The binder covered a largely helical surface, rich in arginine and histidine and bordered by loops, on a DUF2218 domain-containing protein from an unclassified Acinetobacter. All structures and outcomes here came from computer prediction, and none was tested in the lab.

Target sequence: MKTTTTIESSEALRIAKRLSNHWKHKFDVANTDDQYQIFMPKVTVELSIQPDQLHVSIVNKEEISLEELIRLENIVLDHINRMVQADYQVVWSRES

Starting antibody Fv: VH: EVQLVESGGGLVQPGGSLRLSCAASGFTISDSPIHWVRQAPGKGLEWVAAISDDGEDTYYADSVKGRFTISADTSKNTAYLQMNSLRAEDTAVYYCSRDVLDFYEAVWGQGTLVTVSS VL: DIQMTQSPSSLSASVGDRVTITCRASQDGLTFVAWYQQKPGKAPKLLIYSYRTLQSGVPSRFSGSRSGTDFTLTISSLQPEDFATYYCQQSLYYPFTFGQGTKVEIK

Predicted starting complex, target first:
Amino acid sequence: MKTTTTIESSEALRIAKRLSNHWKHKFDVANTDDQYQIFMPKVTVELSIQPDQLHVSIVNKEEISLEELIRLENIVLDHINRMVQADYQVVWSRES
Amino acid sequence: EVQLVESGGGLVQPGGSLRLSCAASGFTISDSPIHWVRQAPGKGLEWVAAISDDGEDTYYADSVKGRFTISADTSKNTAYLQMNSLRAEDTAVYYCSRDVLDFYEAVWGQGTLVTVSS
Amino acid sequence: DIQMTQSPSSLSASVGDRVTITCRASQDGLTFVAWYQQKPGKAPKLLIYSYRTLQSGVPSRFSGSRSGTDFTLTISSLQPEDFATYYCQQSLYYPFTFGQGTKVEIK
Repeated sequence: MKTTTTIESSEALRIAKRLSNHWKHKFDVANTDDQYQIFMPKVTVELSIQPDQLHVSIVNKEEISLEELIRLENIVLDHINRMVQADYQVVWSRES
Repeated sequence: EVQLVESGGGLVQPGGSLRLSCAASGFTISDSPIHWVRQAPGKGLEWVAAISDDGEDTYYADSVKGRFTISADTSKNTAYLQMNSLRAEDTAVYYCSRDVLDFYEAVWGQGTLVTVSS
Repeated sequence: DIQMTQSPSSLSASVGDRVTITCRASQDGLTFVAWYQQKPGKAPKLLIYSYRTLQSGVPSRFSGSRSGTDFTLTISSLQPEDFATYYCQQSLYYPFTFGQGTKVEIK
């Protein structure tokens, strides 16, 4: 199962770098030039960078409840906003 | 062992300047944002300033904006607070702290006293 | 700026009492709210982050919760070492802001 959103931002790389630097103290992290991954116990958070967009994916490693997924969506967005002091509003698209 | 140690406090006249240091050990200062928080005698806690982990963004409380400058020197693993145009109201114990979001152990220094008096 | 209005400013309690302290945020949707304990002459000590998560090494008698814009710190059975001043803090948006503090005193 995968949930995704897109954030319109010229700061996509800065967000991804800061978020990876923040979470590396608790989780394994990896990156290429245009994608960052944070490997959490039950999901992988993927941050794909484009010039004016940040594409965010939460990819399930195991089954989690809808309630827990919604909490993760909110946690991820809150952290993104905190990294650049923004107030992005998003709609998440969930896939099976 | 993770530690922050503040230094540079002292007595200074109104209008004067002082630079505080926040030396880190047991972790790298660029691993997280660093904050300054102050507490006037007998008063509550007041957030003062922060610098982002990459050093590219700085933020200030309105009460100090334009007078104080936060910086970091990764080669010395130390953050600084340059305080200019000091006022009596800036008299406080100044703490530095590591950002606490959702997983770090809180790290606070012991504080350094700044007294602004004629 | 987000204001955190903390109440009460002080309270008197006995060992064994249940104690609650409330902070009201001026804005909805805050998740990064912390609770600190401070004893005289010491730096603040983190008790709770993300409004409900206990910091490592903090006794389970401490808990935090949120209802709308109201954040609550609860001490289920007050111990002698819990007499201190408590502060809430929002740490999502700069400037970060603290509540005014609540002094918990022995009755």

Numbering runs sequentially along each chain. Antibody residues are marked heavy or light, and unmarked residues belong to the target.

At the start, acidic residues in heavy CDR-H1 and CDR-H2 faced Arg14, Arg18 and Lys24. Heavy CDR-H3 lay against His22, His25, His79 and Arg82, while the light chain covered the stretch from Asp78 to Asp87. Each mutant was built on the current lead and compared with it.

Heavy p.Ser52Thr, in CDR-H2, was predicted to improve binding. Serine had only grazed Arg18, whereas threonine packed against it, probably helped by its extra methyl group. Heavy Leu101 also gained contact with His79. This mutant became the current lead.

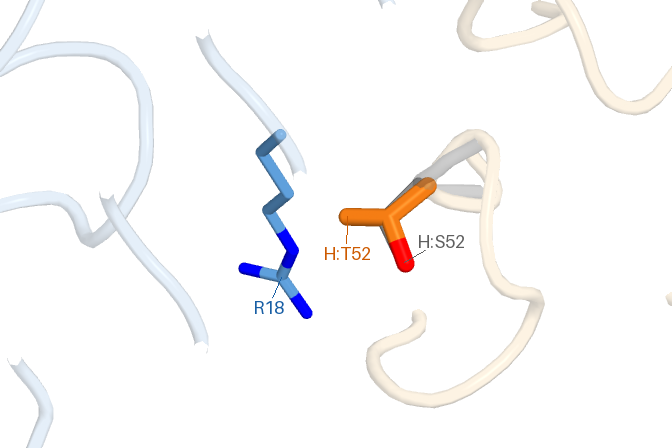
Heavy p.Ser52Thr beside Arg18, with the old side chain in gray, the new one in orange and the target in blue. Each close-up shows one of several predicted models, with close polar atoms joined by dashes; only those that persist from model to model count as bonds in the text.

Heavy p.Ser32Phe/light p.Tyr93Phe was computed to be unfavorable. Heavy Phe32 found a contact with His25, but light Phe93, lacking tyrosine's hydroxyl, lost the hydrogen bond to the Ala86 backbone and its packing on Gln85. That loss may have outweighed the gain.

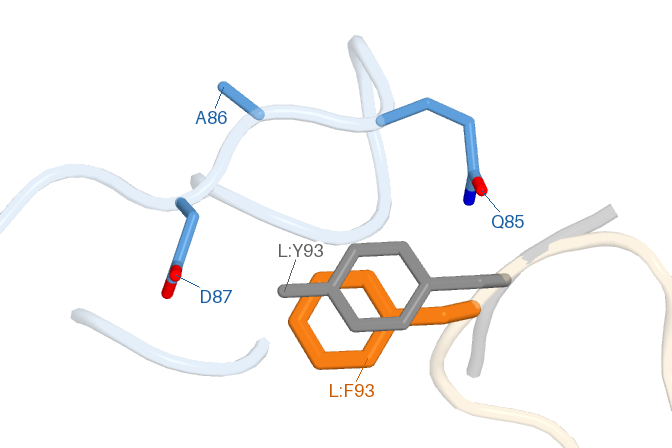
Light p.Tyr93Phe with Gln85, Ala86 and Asp87.

With heavy p.Asp31Glu/p.Thr52Glu, predicted affinity was far lower. Heavy Asp31 had formed a salt bridge with Lys24 and contacted His25, and heavy Thr52 had rested on Arg18. The longer glutamates may have fitted poorly, but the model could not place this mutant reliably.

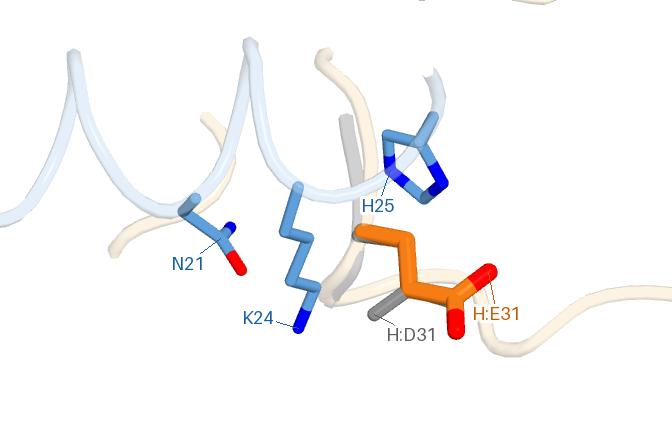
Heavy p.Asp31Glu, overlaid on the earlier pose, with Asn21, Lys24 and His25.

Heavy p.Thr52Ser/light p.Leu30Gly was predicted to impair binding. Neither residue at light 30 held a lasting contact, while serine at heavy 52 gave up the packing on Arg18, consistent with the methyl group mattering.

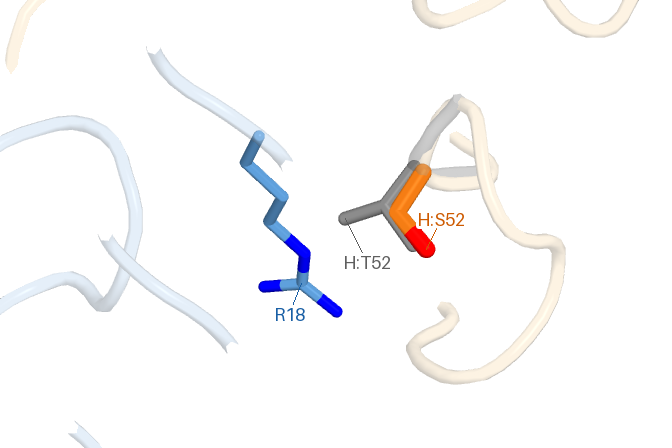
Heavy p.Thr52Ser beside Arg18.

In CDR-L3, light p.Leu92Met/p.Tyr93Arg was predicted to be advantageous. Light Met92 packed on Asp78 where leucine had packed on Arg82, and kept the backbone hydrogen bond to Gln85. Light Arg93 retained the bond to the Ala86 backbone and added a salt bridge to Asp87, suggesting that positive charge suited this loop. Both substitutions were carried forward.

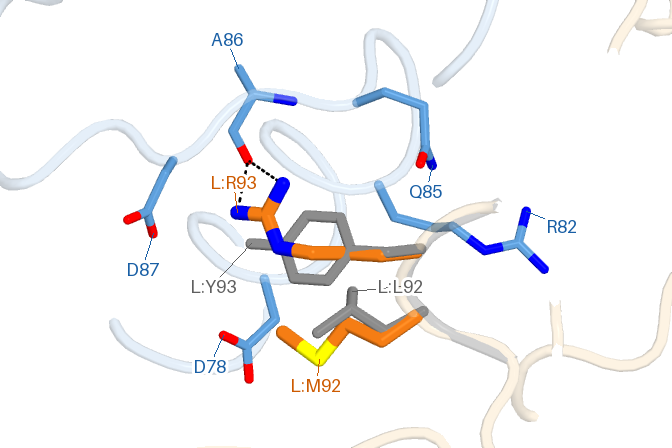
Light p.Leu92Met/p.Tyr93Arg with Asp78, Arg82 and Gln85 to Asp87.

Heavy p.Val100Ser/light p.Phe32Arg was computed to be strongly unfavorable, and no trustworthy pose emerged. Heavy Val100 had hardly reached Arg82, but light Phe32 had packed across Asp78, His79 and Arg82. Replacing that ring with a positive charge beside Arg82 was a plausible cause.

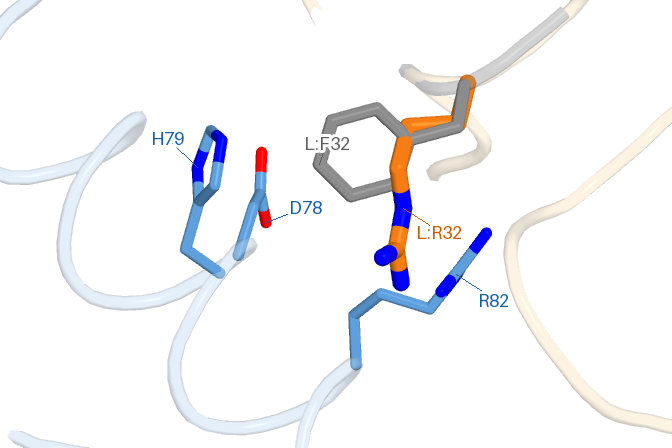
Light p.Phe32Arg, overlaid on the earlier pose, with Asp78, His79 and Arg82.

Predicted affinity was higher for heavy p.Leu101Glu/light p.Met92Arg. Light Arg92 left Asp78, packed on Asn81, hydrogen-bonded to the Ala86 backbone and formed a second salt bridge to Asp87. Heavy Glu101, in CDR-H3, lost leucine's contacts with His22 and His79 but still packed on Arg82, an opposite charge, though without a salt bridge. The pair became part of the current lead, their separate contributions unresolved.

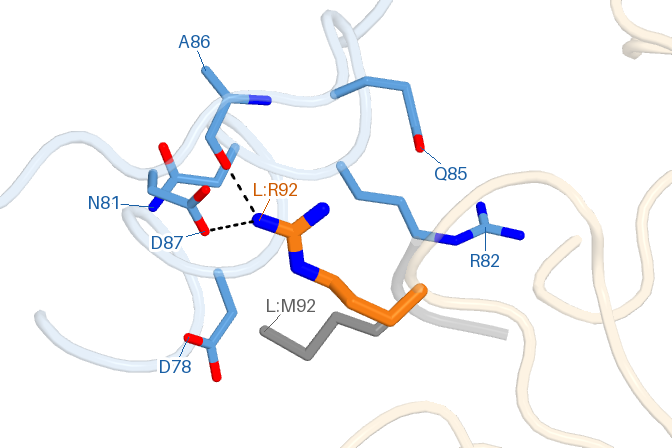
Light p.Met92Arg with Asp78, Asn81, Arg82 and Gln85 to Asp87.

Heavy p.Ser30Leu/p.Tyr59Thr was predicted to be damaging. Heavy 30 lost its backbone hydrogen bond to Asn21, and threonine at heavy 59 was apparently too short to replace the tyrosine ring against Gln85.

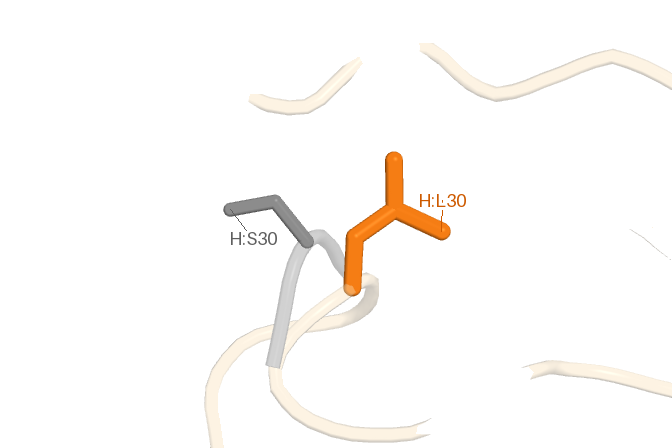
Heavy p.Ser30Leu, with no target residue near enough to draw.

For heavy p.Asp31Thr/light p.Arg92Leu, predicted affinity was lower. Each position lost a salt bridge, heavy 31 to Lys24 and light 92 to Asp87, along with its packing. Only their backbone hydrogen bonds to His25 and Gln85, respectively, survived, so neutral side chains seemed poor replacements.

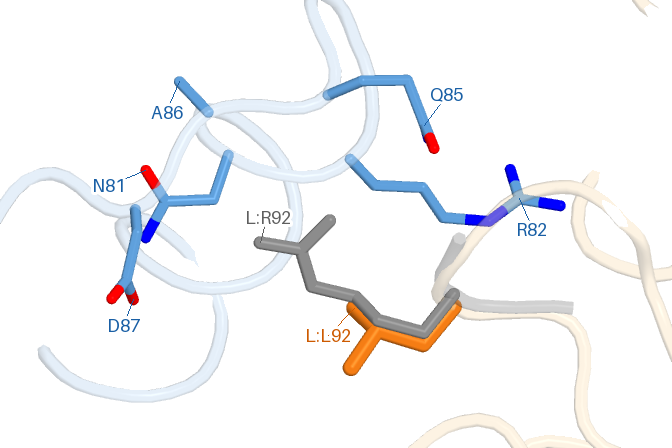
Light p.Arg92Leu with Asn81, Arg82 and Gln85 to Asp87.

Heavy p.Tyr59Arg/p.Asp102Glu was predicted to impair binding severely. Heavy Glu102 made salt bridges to Arg18 and Arg82, where aspartate had only brushed His22 and His25. However, heavy Arg59 slipped off Gln85, heavy Glu56 lost Arg14 to heavy Asp57, and heavy Asp31 lost its hydrogen bond to His25. The new charge pairs may have come at the expense of overall fit.

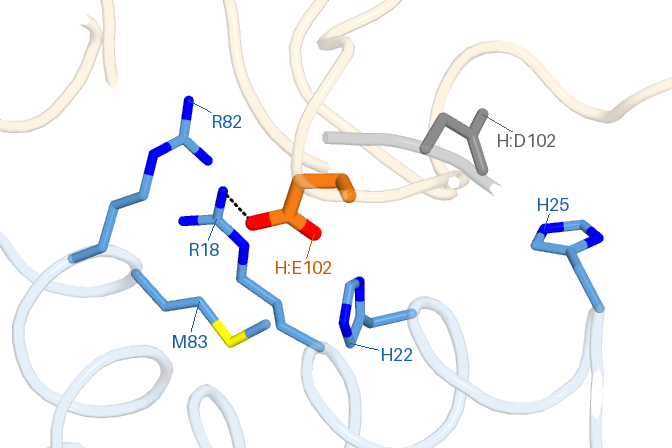
Heavy p.Asp102Glu with Arg18, His22, His25 and Arg82.

Heavy p.Asp31Glu/p.Asp57Thr was computed to be unfavorable. Despite keeping the charge, heavy Glu31 lost Lys24 and His25 and scarcely met Asn21, while heavy Thr57 gave up the salt bridge to Arg18. Neighboring contacts rearranged, with heavy Asp53 moving from Asn21 to Arg14 and Arg18. Length as well as charge seemed to matter at heavy 31.

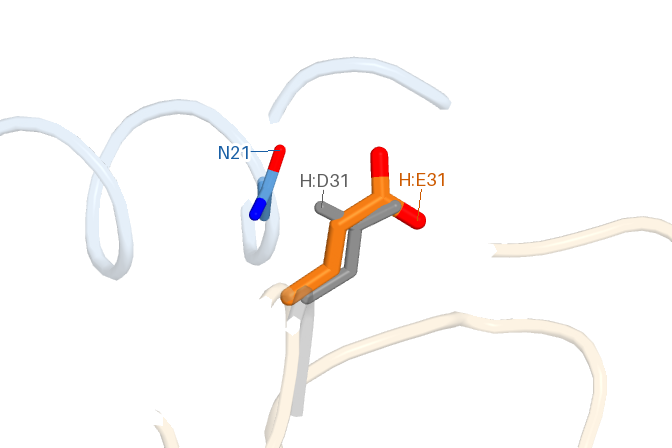
Heavy p.Asp31Glu near Asn21, with the earlier binder overlaid on the new pose.

Predicted affinity was lower with heavy p.Tyr104Val/light p.Arg92Lys. Heavy Val104 kept tyrosine's contact with His25 and added His22. Light Lys92 preserved the Asp87 salt bridge but lost Asn81 and Ala86, hinting that arginine's broad guanidinium group offered more than charge.

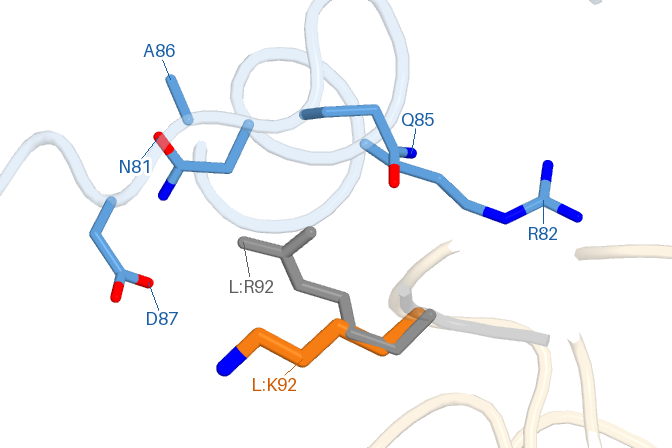
Light p.Arg92Lys with Asn81, Arg82 and Gln85 to Asp87.

Within CDR-H3, heavy p.Asp99Tyr/p.Asp102Tyr was predicted to be damaging. Heavy Tyr102 packed widely, on His22, Trp23, Lys26 and His79. Yet heavy Tyr99 forfeited the salt bridge to Arg82, heavy Glu101 left that arginine too, and heavy Tyr104 left His25. The added aromatic surface apparently could not compensate.

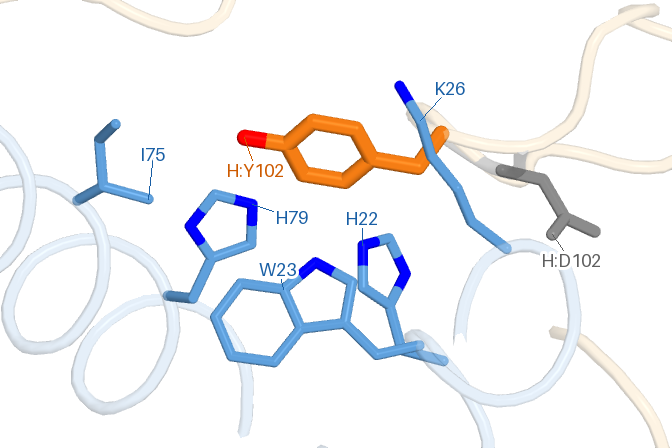
Heavy p.Asp102Tyr with His22, Trp23, Lys26 and His79, the earlier binder overlaid on the new pose.

Heavy p.Asp99Gly/p.Tyr104Trp was predicted to impair binding. Glycine removed the same salt bridge, and heavy Glu101 again lost Arg82, suggesting that heavy Asp99 helped position the loop. Although larger than tyrosine, heavy Trp104 made little contact with His25.

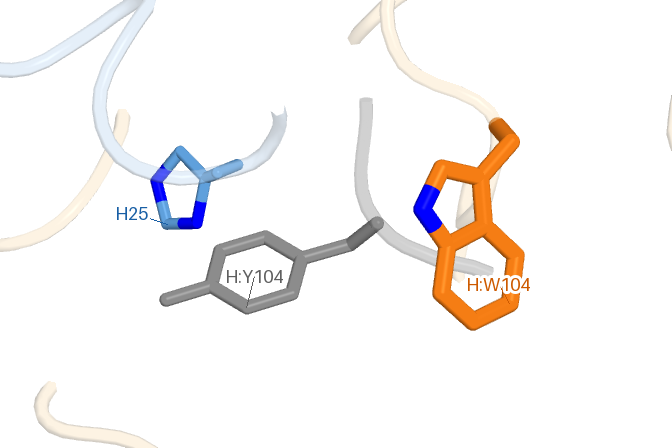
Heavy p.Tyr104Trp near His25, with the earlier binder overlaid on the new pose.

The double reversion heavy p.Thr52Ser/p.Glu101Leu was computed to be unfavorable. Heavy Leu101 regained His22 and His79 alongside Arg82, while heavy Ser52 again fell short of packing on Arg18. Since serine alone could explain the decline, this did not establish that glutamate was preferable to leucine.

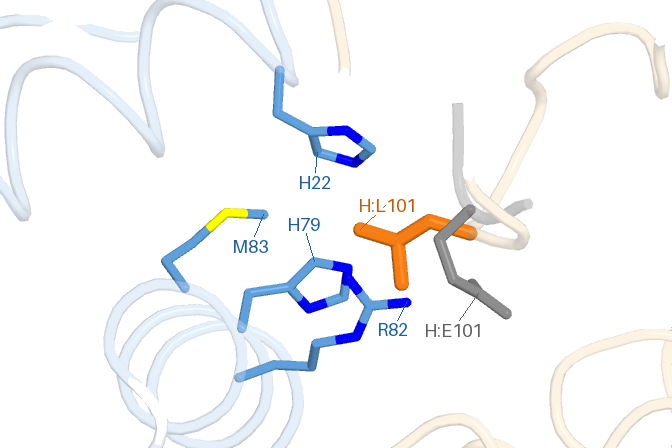
Heavy p.Glu101Leu with His22, His79 and Arg82.

With heavy p.Tyr104Ser/light p.Ser91Trp, predicted affinity was lower. The small heavy Ser104 lost the packing on His25. Light Trp91 made only the backbone hydrogen bond to Arg82 that serine had already provided, and its bulk may have contributed to heavy Tyr59 leaving Gln85.

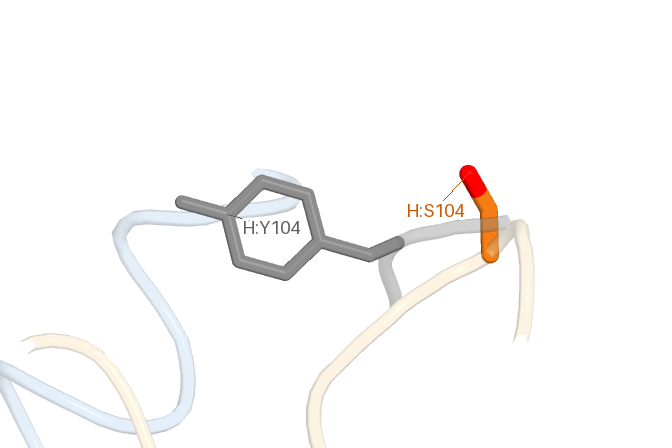
Heavy p.Tyr104Ser, with the earlier binder overlaid on the new pose and no target residue near enough to draw.

Heavy p.Thr52Asp/p.Asp54Trp was predicted to be highly damaging. Heavy Asp52 exchanged packing on Arg18 for salt bridges to Arg14 and Arg18, but heavy Trp54 lost aspartate's bridge to Arg18 and found no stable partner. Heavy Ser30 and Asp31 also lost their backbone hydrogen bonds to Asn21, and the latter its bond to His25, so the CDR-H2 changes seemed to dislodge CDR-H1.

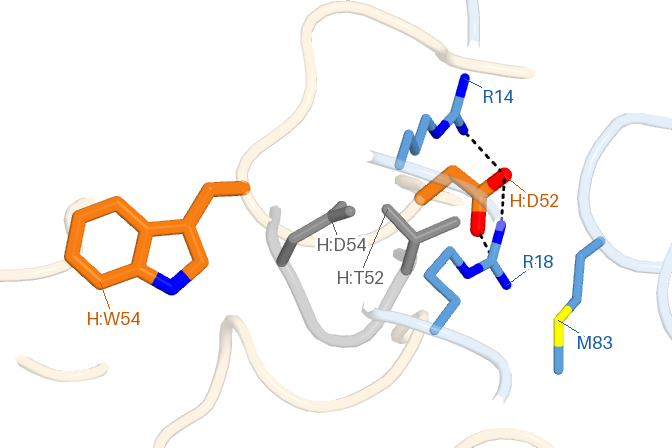
Heavy p.Thr52Asp/p.Asp54Trp with Arg14 and Arg18.

The best design overall carried heavy p.Ser52Thr/p.Leu101Glu and light p.Leu92Arg/p.Tyr93Arg. Its predicted affinity was far higher than that of the starting antibody, and its interface was modelled with confidence.

Final sequence: VH: EVQLVESGGGLVQPGGSLRLSCAASGFTISDSPIHWVRQAPGKGLEWVAAITDDGEDTYYADSVKGRFTISADTSKNTAYLQMNSLRAEDTAVYYCSRDVEDFYEAVWGQGTLVTVSS VL: DIQMTQSPSSLSASVGDRVTITCRASQDGLTFVAWYQQKPGKAPKLLIYSYRTLQSGVPSRFSGSRSGTDFTLTISSLQPEDFATYYCQQSRRYPFTFGQGTKVEIK

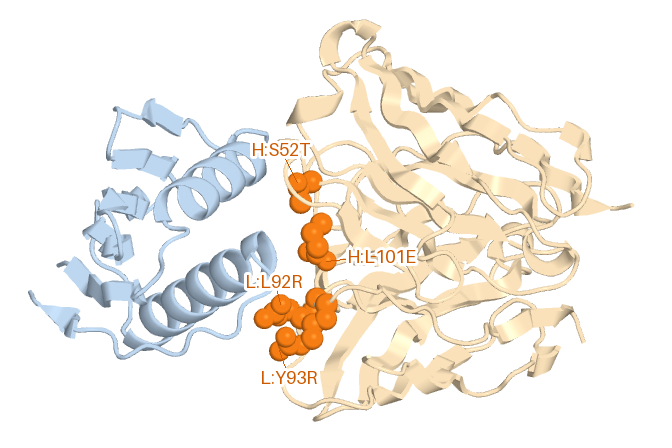
The final complex, with the target in pale blue, the antibody in pale orange and side chains that differ from the start as orange spheres.

Because most substitutions came in pairs, most single-position preferences remained inferences. On the basic side of this target, the predictions favored well-placed acids: heavy Asp31 for Lys24, heavy Asp54 and Asp57 for Arg18, heavy Glu56 for Arg14 and heavy Asp99 for Arg82. Around Asp87, they favored arginines at light 92 and 93. Packing came from a small branched threonine at heavy 52 against Arg18, and from aromatic rings: light Phe32 over Asp78, His79 and Arg82, heavy Tyr59 on Gln85 and heavy Tyr104 on His25.

The predictions argued against lengthening or neutralizing heavy Asp31, removing the other anchoring acids, replacing those rings or putting positive charge at light 32. They also disfavored extra salt bridges or bulk at heavy 52 and 102 when these came with the loss of established contacts nearby.